Designing a nanobody against a DNA polymerase III alpha subunit finger domain protein

The target is a DNA polymerase III alpha subunit finger domain-containing protein from Prevotellaceae: MNRMTENKAEQMLAFFADKINLDNLPLDDQPTYDLFQRADTDGIFIMESDWDKYDLLQIKPKNFDELTATIAMSHGLAINPYIYTYIKIKKIKPFTYPRFTEIPKIKEILGDTHGMLLWKEQKEEILDYIASLSDEEKENYNMAIKIVLQEIELRSKSLSNRKFFRNRALLCYKLAYIKAHMPEDFENWRTNSLSATA

The starting nanobody, numbered sequentially along its chain, is: QVKLQQSGGGLVQPGGSLRLSCAASESDFESIHKGWYRQAPGNQRELVATIDEDGLTAYADSVKGRFTISRDNAKNTVYLQMNNLEPGDTAVYYCNLIEEDPFFDPNFYWGQGTQVTVSS

The predicted pose of the binder on its target:
């Protein structure tokens, strides 16, 4: 039961590059997201554990931003309590949850995570935006700024690097694309390469 | 106020078995997730097993095949059957029940912890 390593994942991508243009994959391929939503992820780098599959079945990511968030919440540490809040927010419209900000620019910054603060980049953009506000604007948004700053304080040590996780999500997406569209070739390569190499 | 009561820990020989129980104080309480965590000295608390409201389970690699999570939703109780115990399973075990809230973050309830010791 060998897990896919990053090196093996890159070798698989190189092997399939003659068959699929992996450099220009559309990131909206529905069969690929169907694969993640049913947790058919054996052979998909960093998405093979029971925890990963459990989270995929709960979240059912439908686009690349959601896939990236899923990987970041699942792979970073032990159980991330924010995954349960993320699942709820996907079922209801973003920003109807009472603790989220009403500030339009901050809603925009948190848009790819449905209003949740997940990325270090989001924290930096929010802090820069707040610093750019006049005293009058800060007074107008007083309570919303207070709530956002409390969330930043709570989350700062847990925030993930968005660029890092988008790169990992792209690797996972390409592997899943191959599996979704060429499942026999995918499985043949995986069983021959993973069991043959130590 | 929901309180969780754990039972079933103790001292056991390698290869032995234990069954942990964790029950909520209120029978009308219904959780969306139930889980078991463990924490050995010097380590972070780690998730061992979880079960959702539909009965879907997941396990840490280190316990898969040896531990079985189960639940009794009518009693708001979660169980952990631990077979073929090893010294590396020695830890304080905590149950966790998660209650969905329609407008706020889910409510997390933790048991008091129970010691499991597998003597070498």
């Amino acid at each position: 039961m060998n897990r896919m390593t990053e090196n093996k994942a890159e070798q698989m991508l190189a092997f399939f590059a003659d068959k699929i243009n992996l450099d220009n994959l559309p990131l909206d391929d529905q069969p690929t997201y169907d694969l993640f939503q049913r947790a058919d992820t054996d052979g998909i780098f960093i998405m093979e554990s029971d925890w990963d599959k459990y989270d995929l079945l709960q979240i059912k990511p439908k686009n690349f931003d959601e896939l990236t968030a899923t990987i970041a919440m699942s792979h970073g540490l032990a159980i991330n309590p924010y995954i349960y809040t993320y699942i709820k927010i996907k079922k209801i419209k973003p920003f109807t949850y009472p603790r989220f900000t009403e500030i339009p620019k901050i809603k925009e910054i948190l848009g790819d995570t449905h209003g949740m603060l997940l990325w270090k980049e989001q924290k930096e953009e929010i802090l820069d935006y707040i610093a750019s506000l006049s005293d009058e604007e800060k007074e107008n948004y007083n309570m919303a700024i207070k709530i956002v700053l409390q969330e930043i304080e709570l989350r700062s040590k847990s925030l993930s690097n968005r660029k890092f996780f988008r790169n990992r999500a792209l690797l996972c997406y390409k592997l899943a694309y191959i599996k979704a569209h060429m499942p026999e070739d995918f499985e043949n390569w995986r069983t021959n390469s993973l069991s043959a190499t130590a | 106020q929901v309180k969780l009561q754990q039972s079933g820990g103790g001292l056991v020989q390698p290869g032995g078995s234990l069954r942990l129980s964790c029950a909520a104080s209120e029978s009308d309480f219904e959780s969306i997730h139930k889980g078991w965590y463990r924490q050995a000295p010097g380590n972070q608390r780690e998730l061992v097993a979880t079960i959702d409201e539909d009965g879907l389970t997941a396990y840490a690699d280190s316990v898969k095949g040896r531990f079985t999570i189960s639940r009794d939703n009518a009693k708001n109780t979660v169980y952990l059957q631990m077979n073929n115990l090893e010294p590396g399973d020695t830890a304080v075990y905590y149950c966790n029940l998660i209650e969905e809230d329609p407008f706020f973050d889910p409510n997390f309830y933790w048991g008091q912890g129970t010691q499991v010791t597998v003597s070498s």

All structures and changes in binding described here are computed predictions, and none has been confirmed by measurement.

What does P106M do in the binder's CDR3? Predicted affinity falls. The proline rests against target Y84, whereas the methionine variant cannot be placed reliably on the target. Proline restricts the backbone, so a flexible replacement may cost the loop its shape as well as that contact.

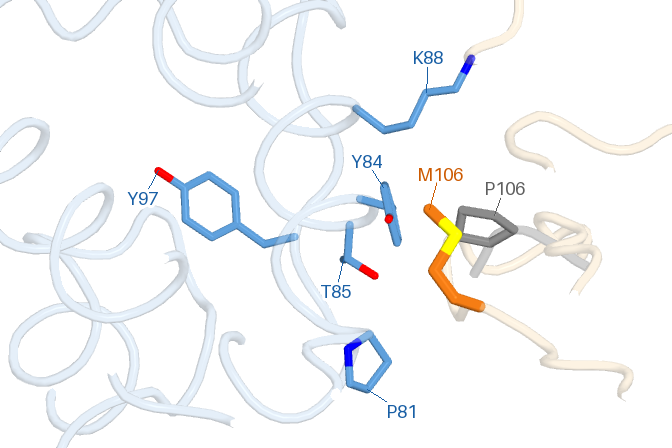
P106M is shown with target P81, Y84, T85, K88 and Y97, with the old side chain in gray, the new one in orange and target residues in blue. Here and below, any dashes link polar atoms that lie close in one sampled model; the text counts only contacts that most of the models share.

How does Y59N + F108V fare, with one change in CDR2 and one in CDR3? It comes out behind in the prediction, and its pose is uncertain. Binder Y59 only grazes target D50 and W51, while F108 lies against target P81 and Y84. Valine may be too short to cover those rings, but either change could be responsible.

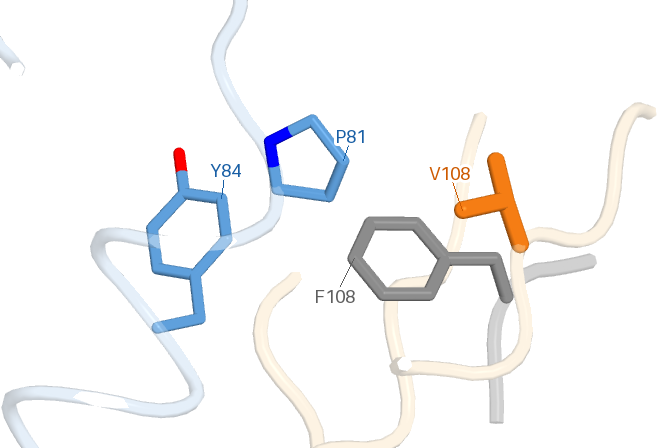
F108V is shown with target P81 and Y84.

Would D105T, also in CDR3, make a difference? It is predicted to be deleterious. The aspartate forms a salt bridge with target R99, a hydrogen bond to T85 and a backbone hydrogen bond to Y97. No dependable pose emerges with threonine, which plausibly gives up the charge pairing without offering enough in its place.

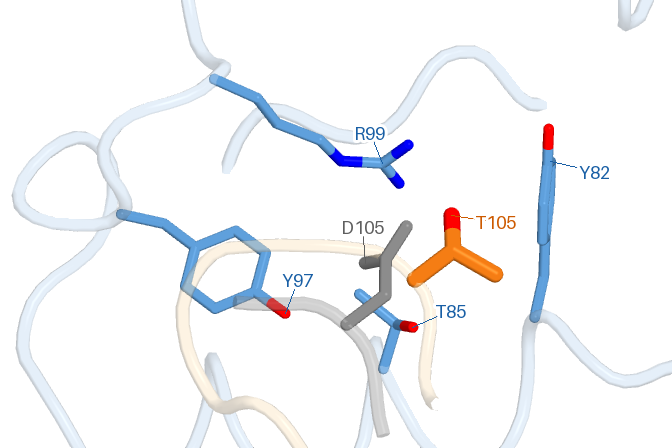
D105T, laid onto the earlier design's pose, is shown with target Y82, T85, Y97 and R99.

What happens with E100V, earlier in the same loop? Predicted affinity rises, and this variant becomes the current lead. The glutamate leans on target K88 without forming a salt bridge, whereas valine nestles against Y84, T85 and K88. A compact nonpolar group seems to suit this stretch of helix.

The effects spread beyond that position. Binder H33 and D52 make new contacts with target Q58, and binder E53 pairs with target K91. Meanwhile, H33 stops resting on target Y54, and binder D101 and F104 lose their backbone hydrogen bonds to target K88.

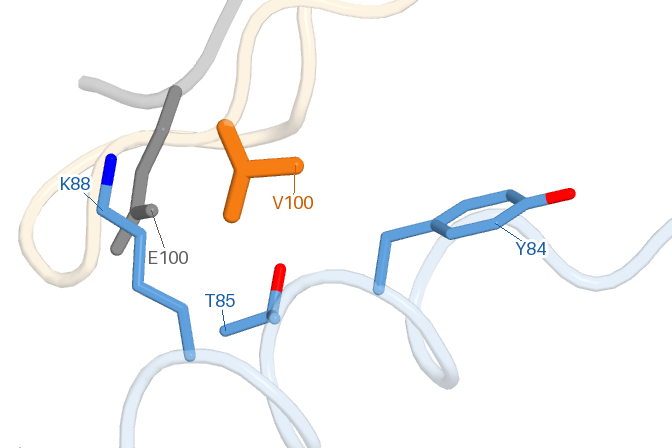
E100V is shown with target Y84, T85 and K88, with the old binder laid onto the new pose.

With V100 in place, what does L56F do in CDR2? Predicted affinity falls sharply. The leucine fits against target Y54, L57 and Q58, and the phenylalanine variant has no trustworthy pose. Both side chains are hydrophobic, so the trouble may be the size and flatness of the ring.

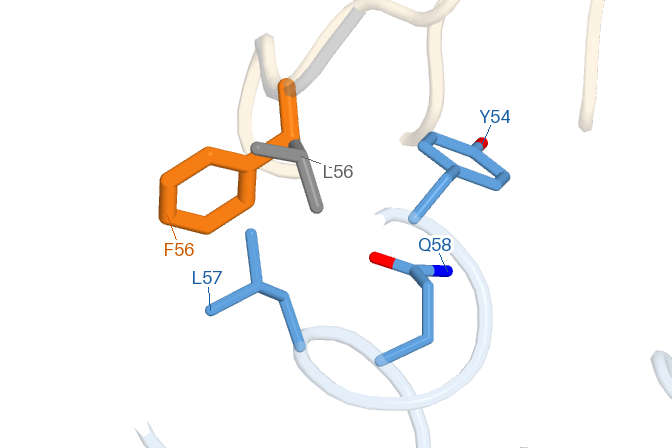
L56F, laid onto the earlier design's pose, is shown with target Y54, L57 and Q58.

And if the CDR2 change is D52R? The result is a large predicted loss. The aspartate sits against target Q58 and hydrogen bonds to it, but with arginine the model cannot settle on a pose. A long, positive side chain probably fits poorly where a short one already reaches its partner.

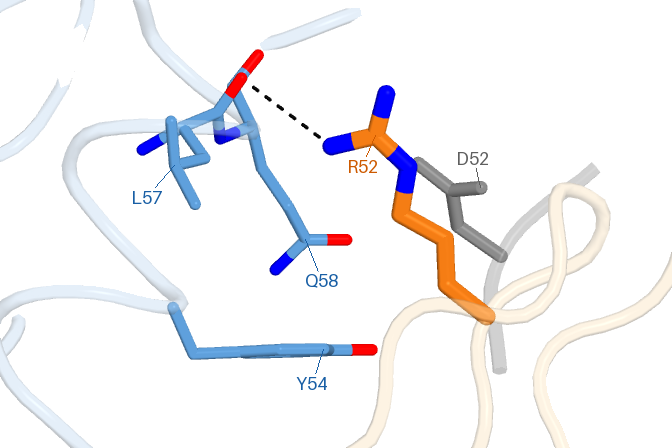
D52R is shown with target Y54, L57 and Q58.

Where does T57M + V100D leave the design? It comes out far behind in the prediction. Binder position 57 only brushes target Y54, before and after. D100 gains a salt bridge with target K88 but gives up the valine's packing on Y84, T85 and K88.

Binder D101 regains its backbone bond to target K88 and binder F108 meets target Y84, but the new contacts with target Q58 and K91 recede. Nonpolar packing at position 100 appears to be worth more than a charge pair, although T57M may share the blame.

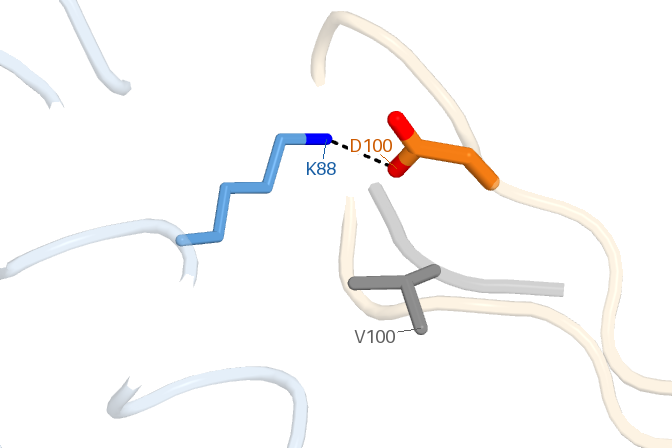
V100D is shown with target K88, with the old binder laid onto the new pose.

What does the prediction make of Y59W in CDR2? It shows a steep loss of affinity. In the current lead, binder Y59 makes a backbone hydrogen bond to target D50, and with tryptophan the pose becomes unreliable. Tryptophan has the same backbone atoms, so its bulk may disturb the strand indirectly, though the contacts do not establish this.

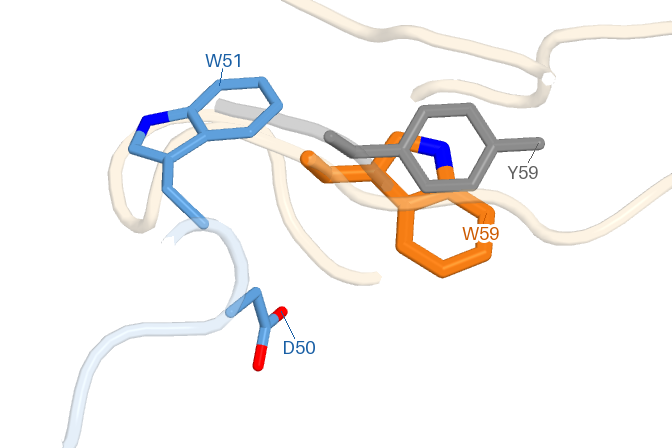
Y59W is shown with target D50 and W51.

How about Y59V + F104S, spanning CDR2 and CDR3? Predicted affinity decreases. V59 lacks the backbone bond to target D50 and only skims D50 and W51, while binder position 104 goes from a faint touch on target R99 to no stable contact.

Binder F103 also loses its hold on target R99, and binder D61 ends up near the like charge of target D50. These shifts may outweigh a new hydrogen bond from binder D105 to target Y82, but they cannot be assigned to either change.

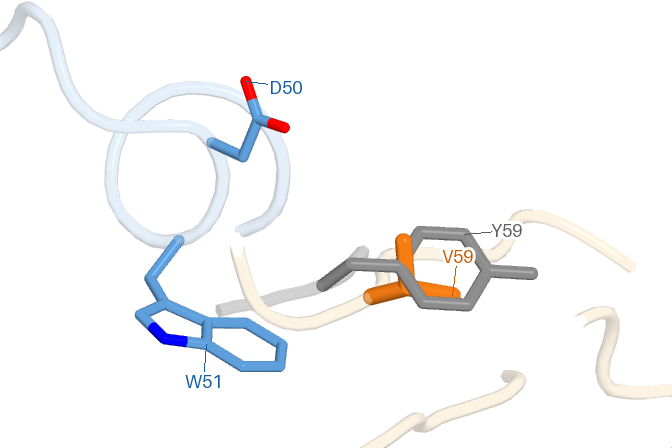
Y59V is shown with target D50 and W51.

What follows from A58L + F103Y, in the same two loops? The pair is predicted to be strongly deleterious, and the binder's placement is left in doubt. In the current lead, A58 tucks against target W51 and Y54, while F103 lies on target R99 and bonds to it through the backbone. Both replacements add size, and this variant cannot separate their effects.

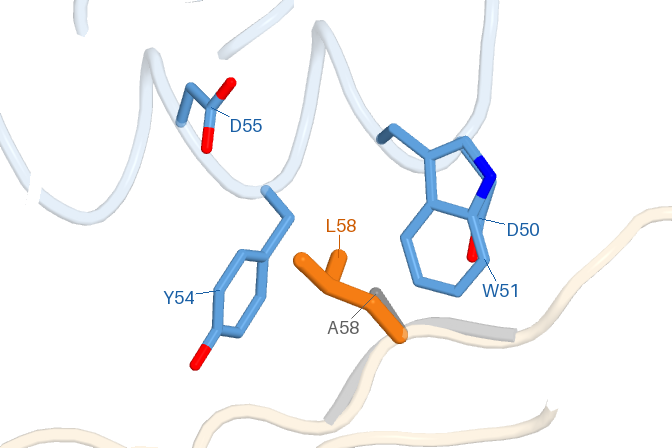
A58L, laid onto the earlier design's pose, is shown with target D50, W51, Y54 and D55.

What does A58L do alone? Predicted affinity drops steeply, again without a credible pose. This change is therefore enough to produce a large predicted loss without F103Y. Alanine's methyl group probably fills the available space beside target W51 and Y54, leaving no room for leucine.

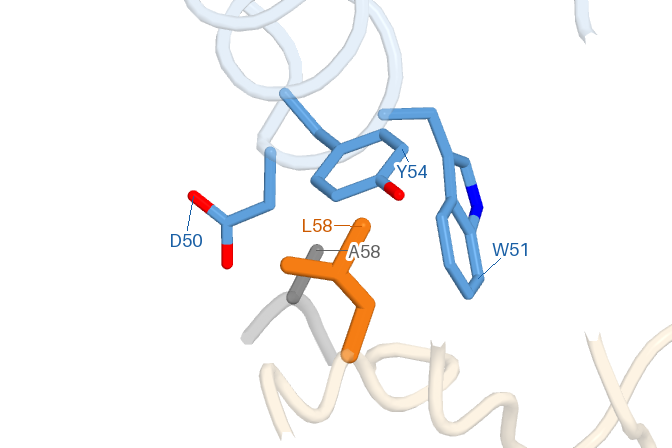
A58L is shown with target D50, W51 and Y54.

How does the binder respond to L56M + F103P? This variant finishes far behind in the prediction, with no well-defined pose. Methionine replaces the branched side chain lying on target Y54, L57 and Q58. Proline removes the ring that rests on target R99 and cannot donate a backbone hydrogen bond. Either could account for the result.

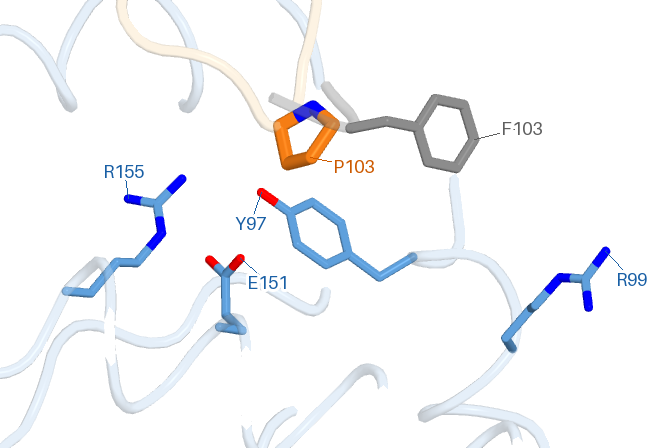
F103P is shown with target Y97, R99, E151 and R155.

What about L56T as a single change? It brings a large predicted loss and an uncertain pose. Threonine is shorter and more polar than leucine, and probably covers target Y54, L57 and Q58 less well. Taken with L56F, this suggests that the site needs both the shape and the nonpolar surface of leucine.

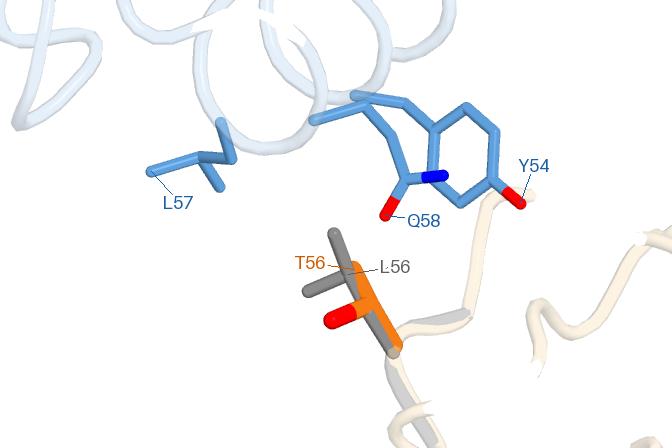
L56T, laid onto the earlier design's pose, is shown with target Y54, L57 and Q58.

What comes of D52N + Y59R, both in CDR2? Predicted affinity increases, and both changes join V100 in the current lead. N52 keeps the hydrogen bond and packing with target Q58 and also settles against Y54. R59 loses the backbone bond to target D50 and stays only loosely in touch with D50 and W51.

Binder Y37 now meets target I79, while contacts from binder H33 to target Q58, V100 to target T85 and F103 to target R99 are lost. A neutral amide of about aspartate's size may sit more comfortably beside an aromatic ring, but neither change is isolated here.

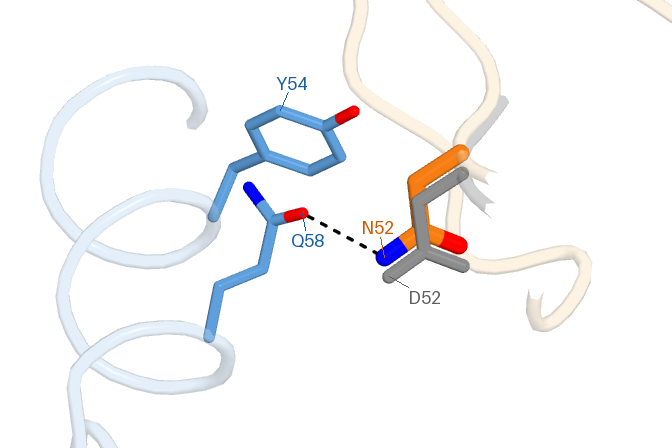
D52N is shown with target Y54 and Q58.

From this design, where does L56E + D105Y lead? Predicted affinity falls. Binder L56 lies against target Y54 and L57, whereas E56 makes only glancing contact with Y54, L57, Q58 and K60. By now binder D105 forms a salt bridge with target R155 but sits close to the like charge of E151. Y105 instead hydrogen bonds to target R99 and E151 and rests on R99 and L154.

Binder V100 and F104 gain contacts with target T85. However, binder A60 leaves target W51, binder P102 leaves target K88 and I92, and binder D61 approaches the negative charge of target D50. The pair alone does not reveal what each change contributes.

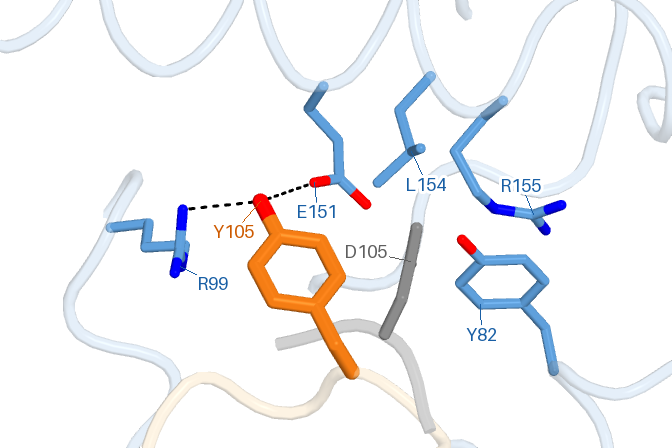
D105Y is shown with target Y82, R99, E151, L154 and R155.

Does R59I shift the balance in CDR2? It is predicted to be deleterious. Arginine and isoleucine both make only marginal contact with target D50 and W51, so the contacts do not explain the difference.

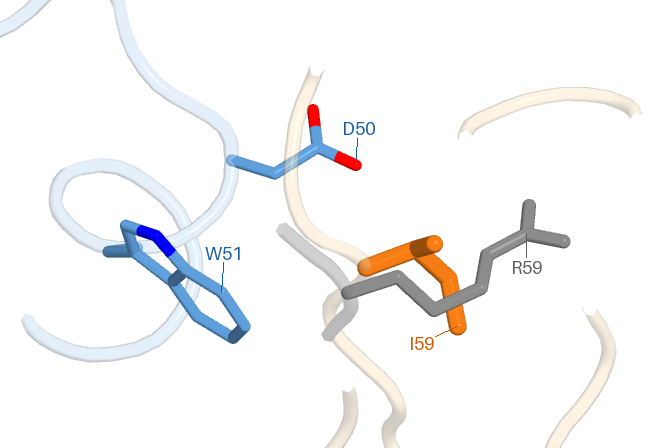
R59I is shown with target D50 and W51.

What is the effect of D105Y by itself? It gives a predicted gain and is carried into the current lead. The salt bridge with target R155 goes, but so does the like-charge encounter with E151. Tyrosine hydrogen bonds to target E151 and lays its ring against L154, a combination that the shorter threonine tried in the starting design probably could not offer.

Binder V100 gains packing on target T85 and a backbone bond to K88, and binder F104 gains a backbone bond to target T85. Binder P102 lets go of target K88 and I92, as binder F103 does of target P98. The comparison also points to L56E as the cause of the earlier pair's predicted loss.

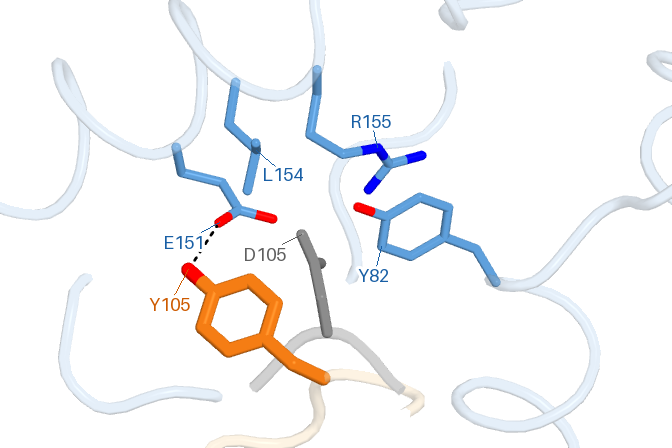
D105Y is shown with target Y82, E151, L154 and R155.

What does R59Y + N107H do, across CDR2 and CDR3? It is predicted to be neutral, so the current lead stands. Y59 restores the backbone hydrogen bond to target D50, and binder position 107 has no lasting target contact as either residue. This hints that arginine is not essential at 59 and that D52N drove the earlier predicted gain, though N107H clouds the comparison.

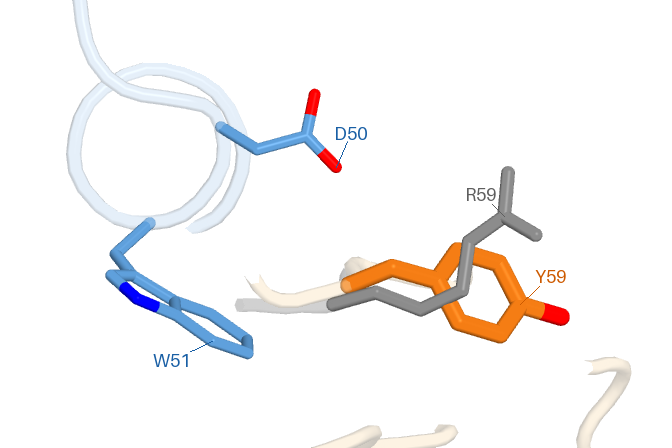
R59Y is shown with target D50 and W51.

The best design overall carries D52N + Y59R + E100V + D105Y. It comes out far ahead of the start in the prediction, with a confidently modelled interface, and its sequence is: QVKLQQSGGGLVQPGGSLRLSCAASESDFESIHKGWYRQAPGNQRELVATINEDGLTARADSVKGRFTISRDNAKNTVYLQMNNLEPGDTAVYYCNLIEVDPFFYPNFYWGQGTQVTVSS

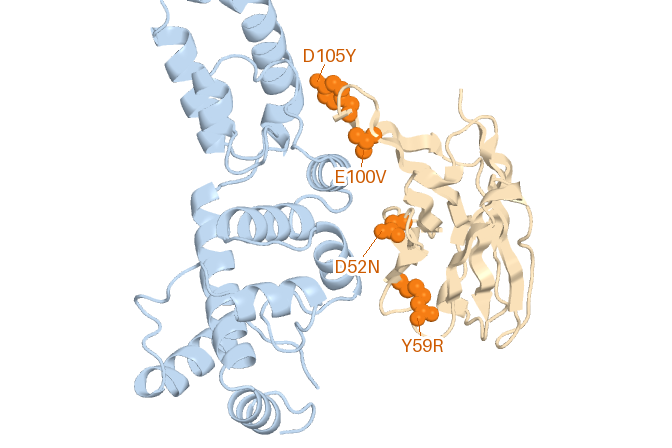
The final complex is shown with the target in pale blue, the binder in pale orange and the side chains that differ from the start as orange spheres.

The predictions favor a close fit along the target helix bearing D50, W51, Y54, L57 and Q58. On the binder, that means a tiny alanine at 58, leucine at 56 and a short polar residue at 52, with asparagine in the best design. Binder L47, T50 and A60 add packing on target W51 and Y54. Salt bridges surround the site, linking binder D61 to target R3, K64 to target D50, and E53 and D54 to target K91.

In CDR3, the predictions favor a compact nonpolar valine at 100 against target Y84, T85 and K88, and tyrosine at 105 to reach target E151 and L154. They also support keeping P106, which ends up against target P81 and Y82. Binder F104 covers target T85, I89, I92 and T96, and binder F108 covers target I79 and P81, though neither phenylalanine was changed alone. Binder H33 and I98 complete the packing on target Y84.

The predictions disfavor leucine at binder position 58, arginine at 52, every replacement tried at 56, methionine at 106, threonine at 105 and, less certainly, an acid at 100. Position 59 is sensitive despite its light contact, with tyrosine and arginine faring best. Across these variants, snug packing and well-placed hydrogen bonds tend to be favored over simply adding bulk or another salt bridge.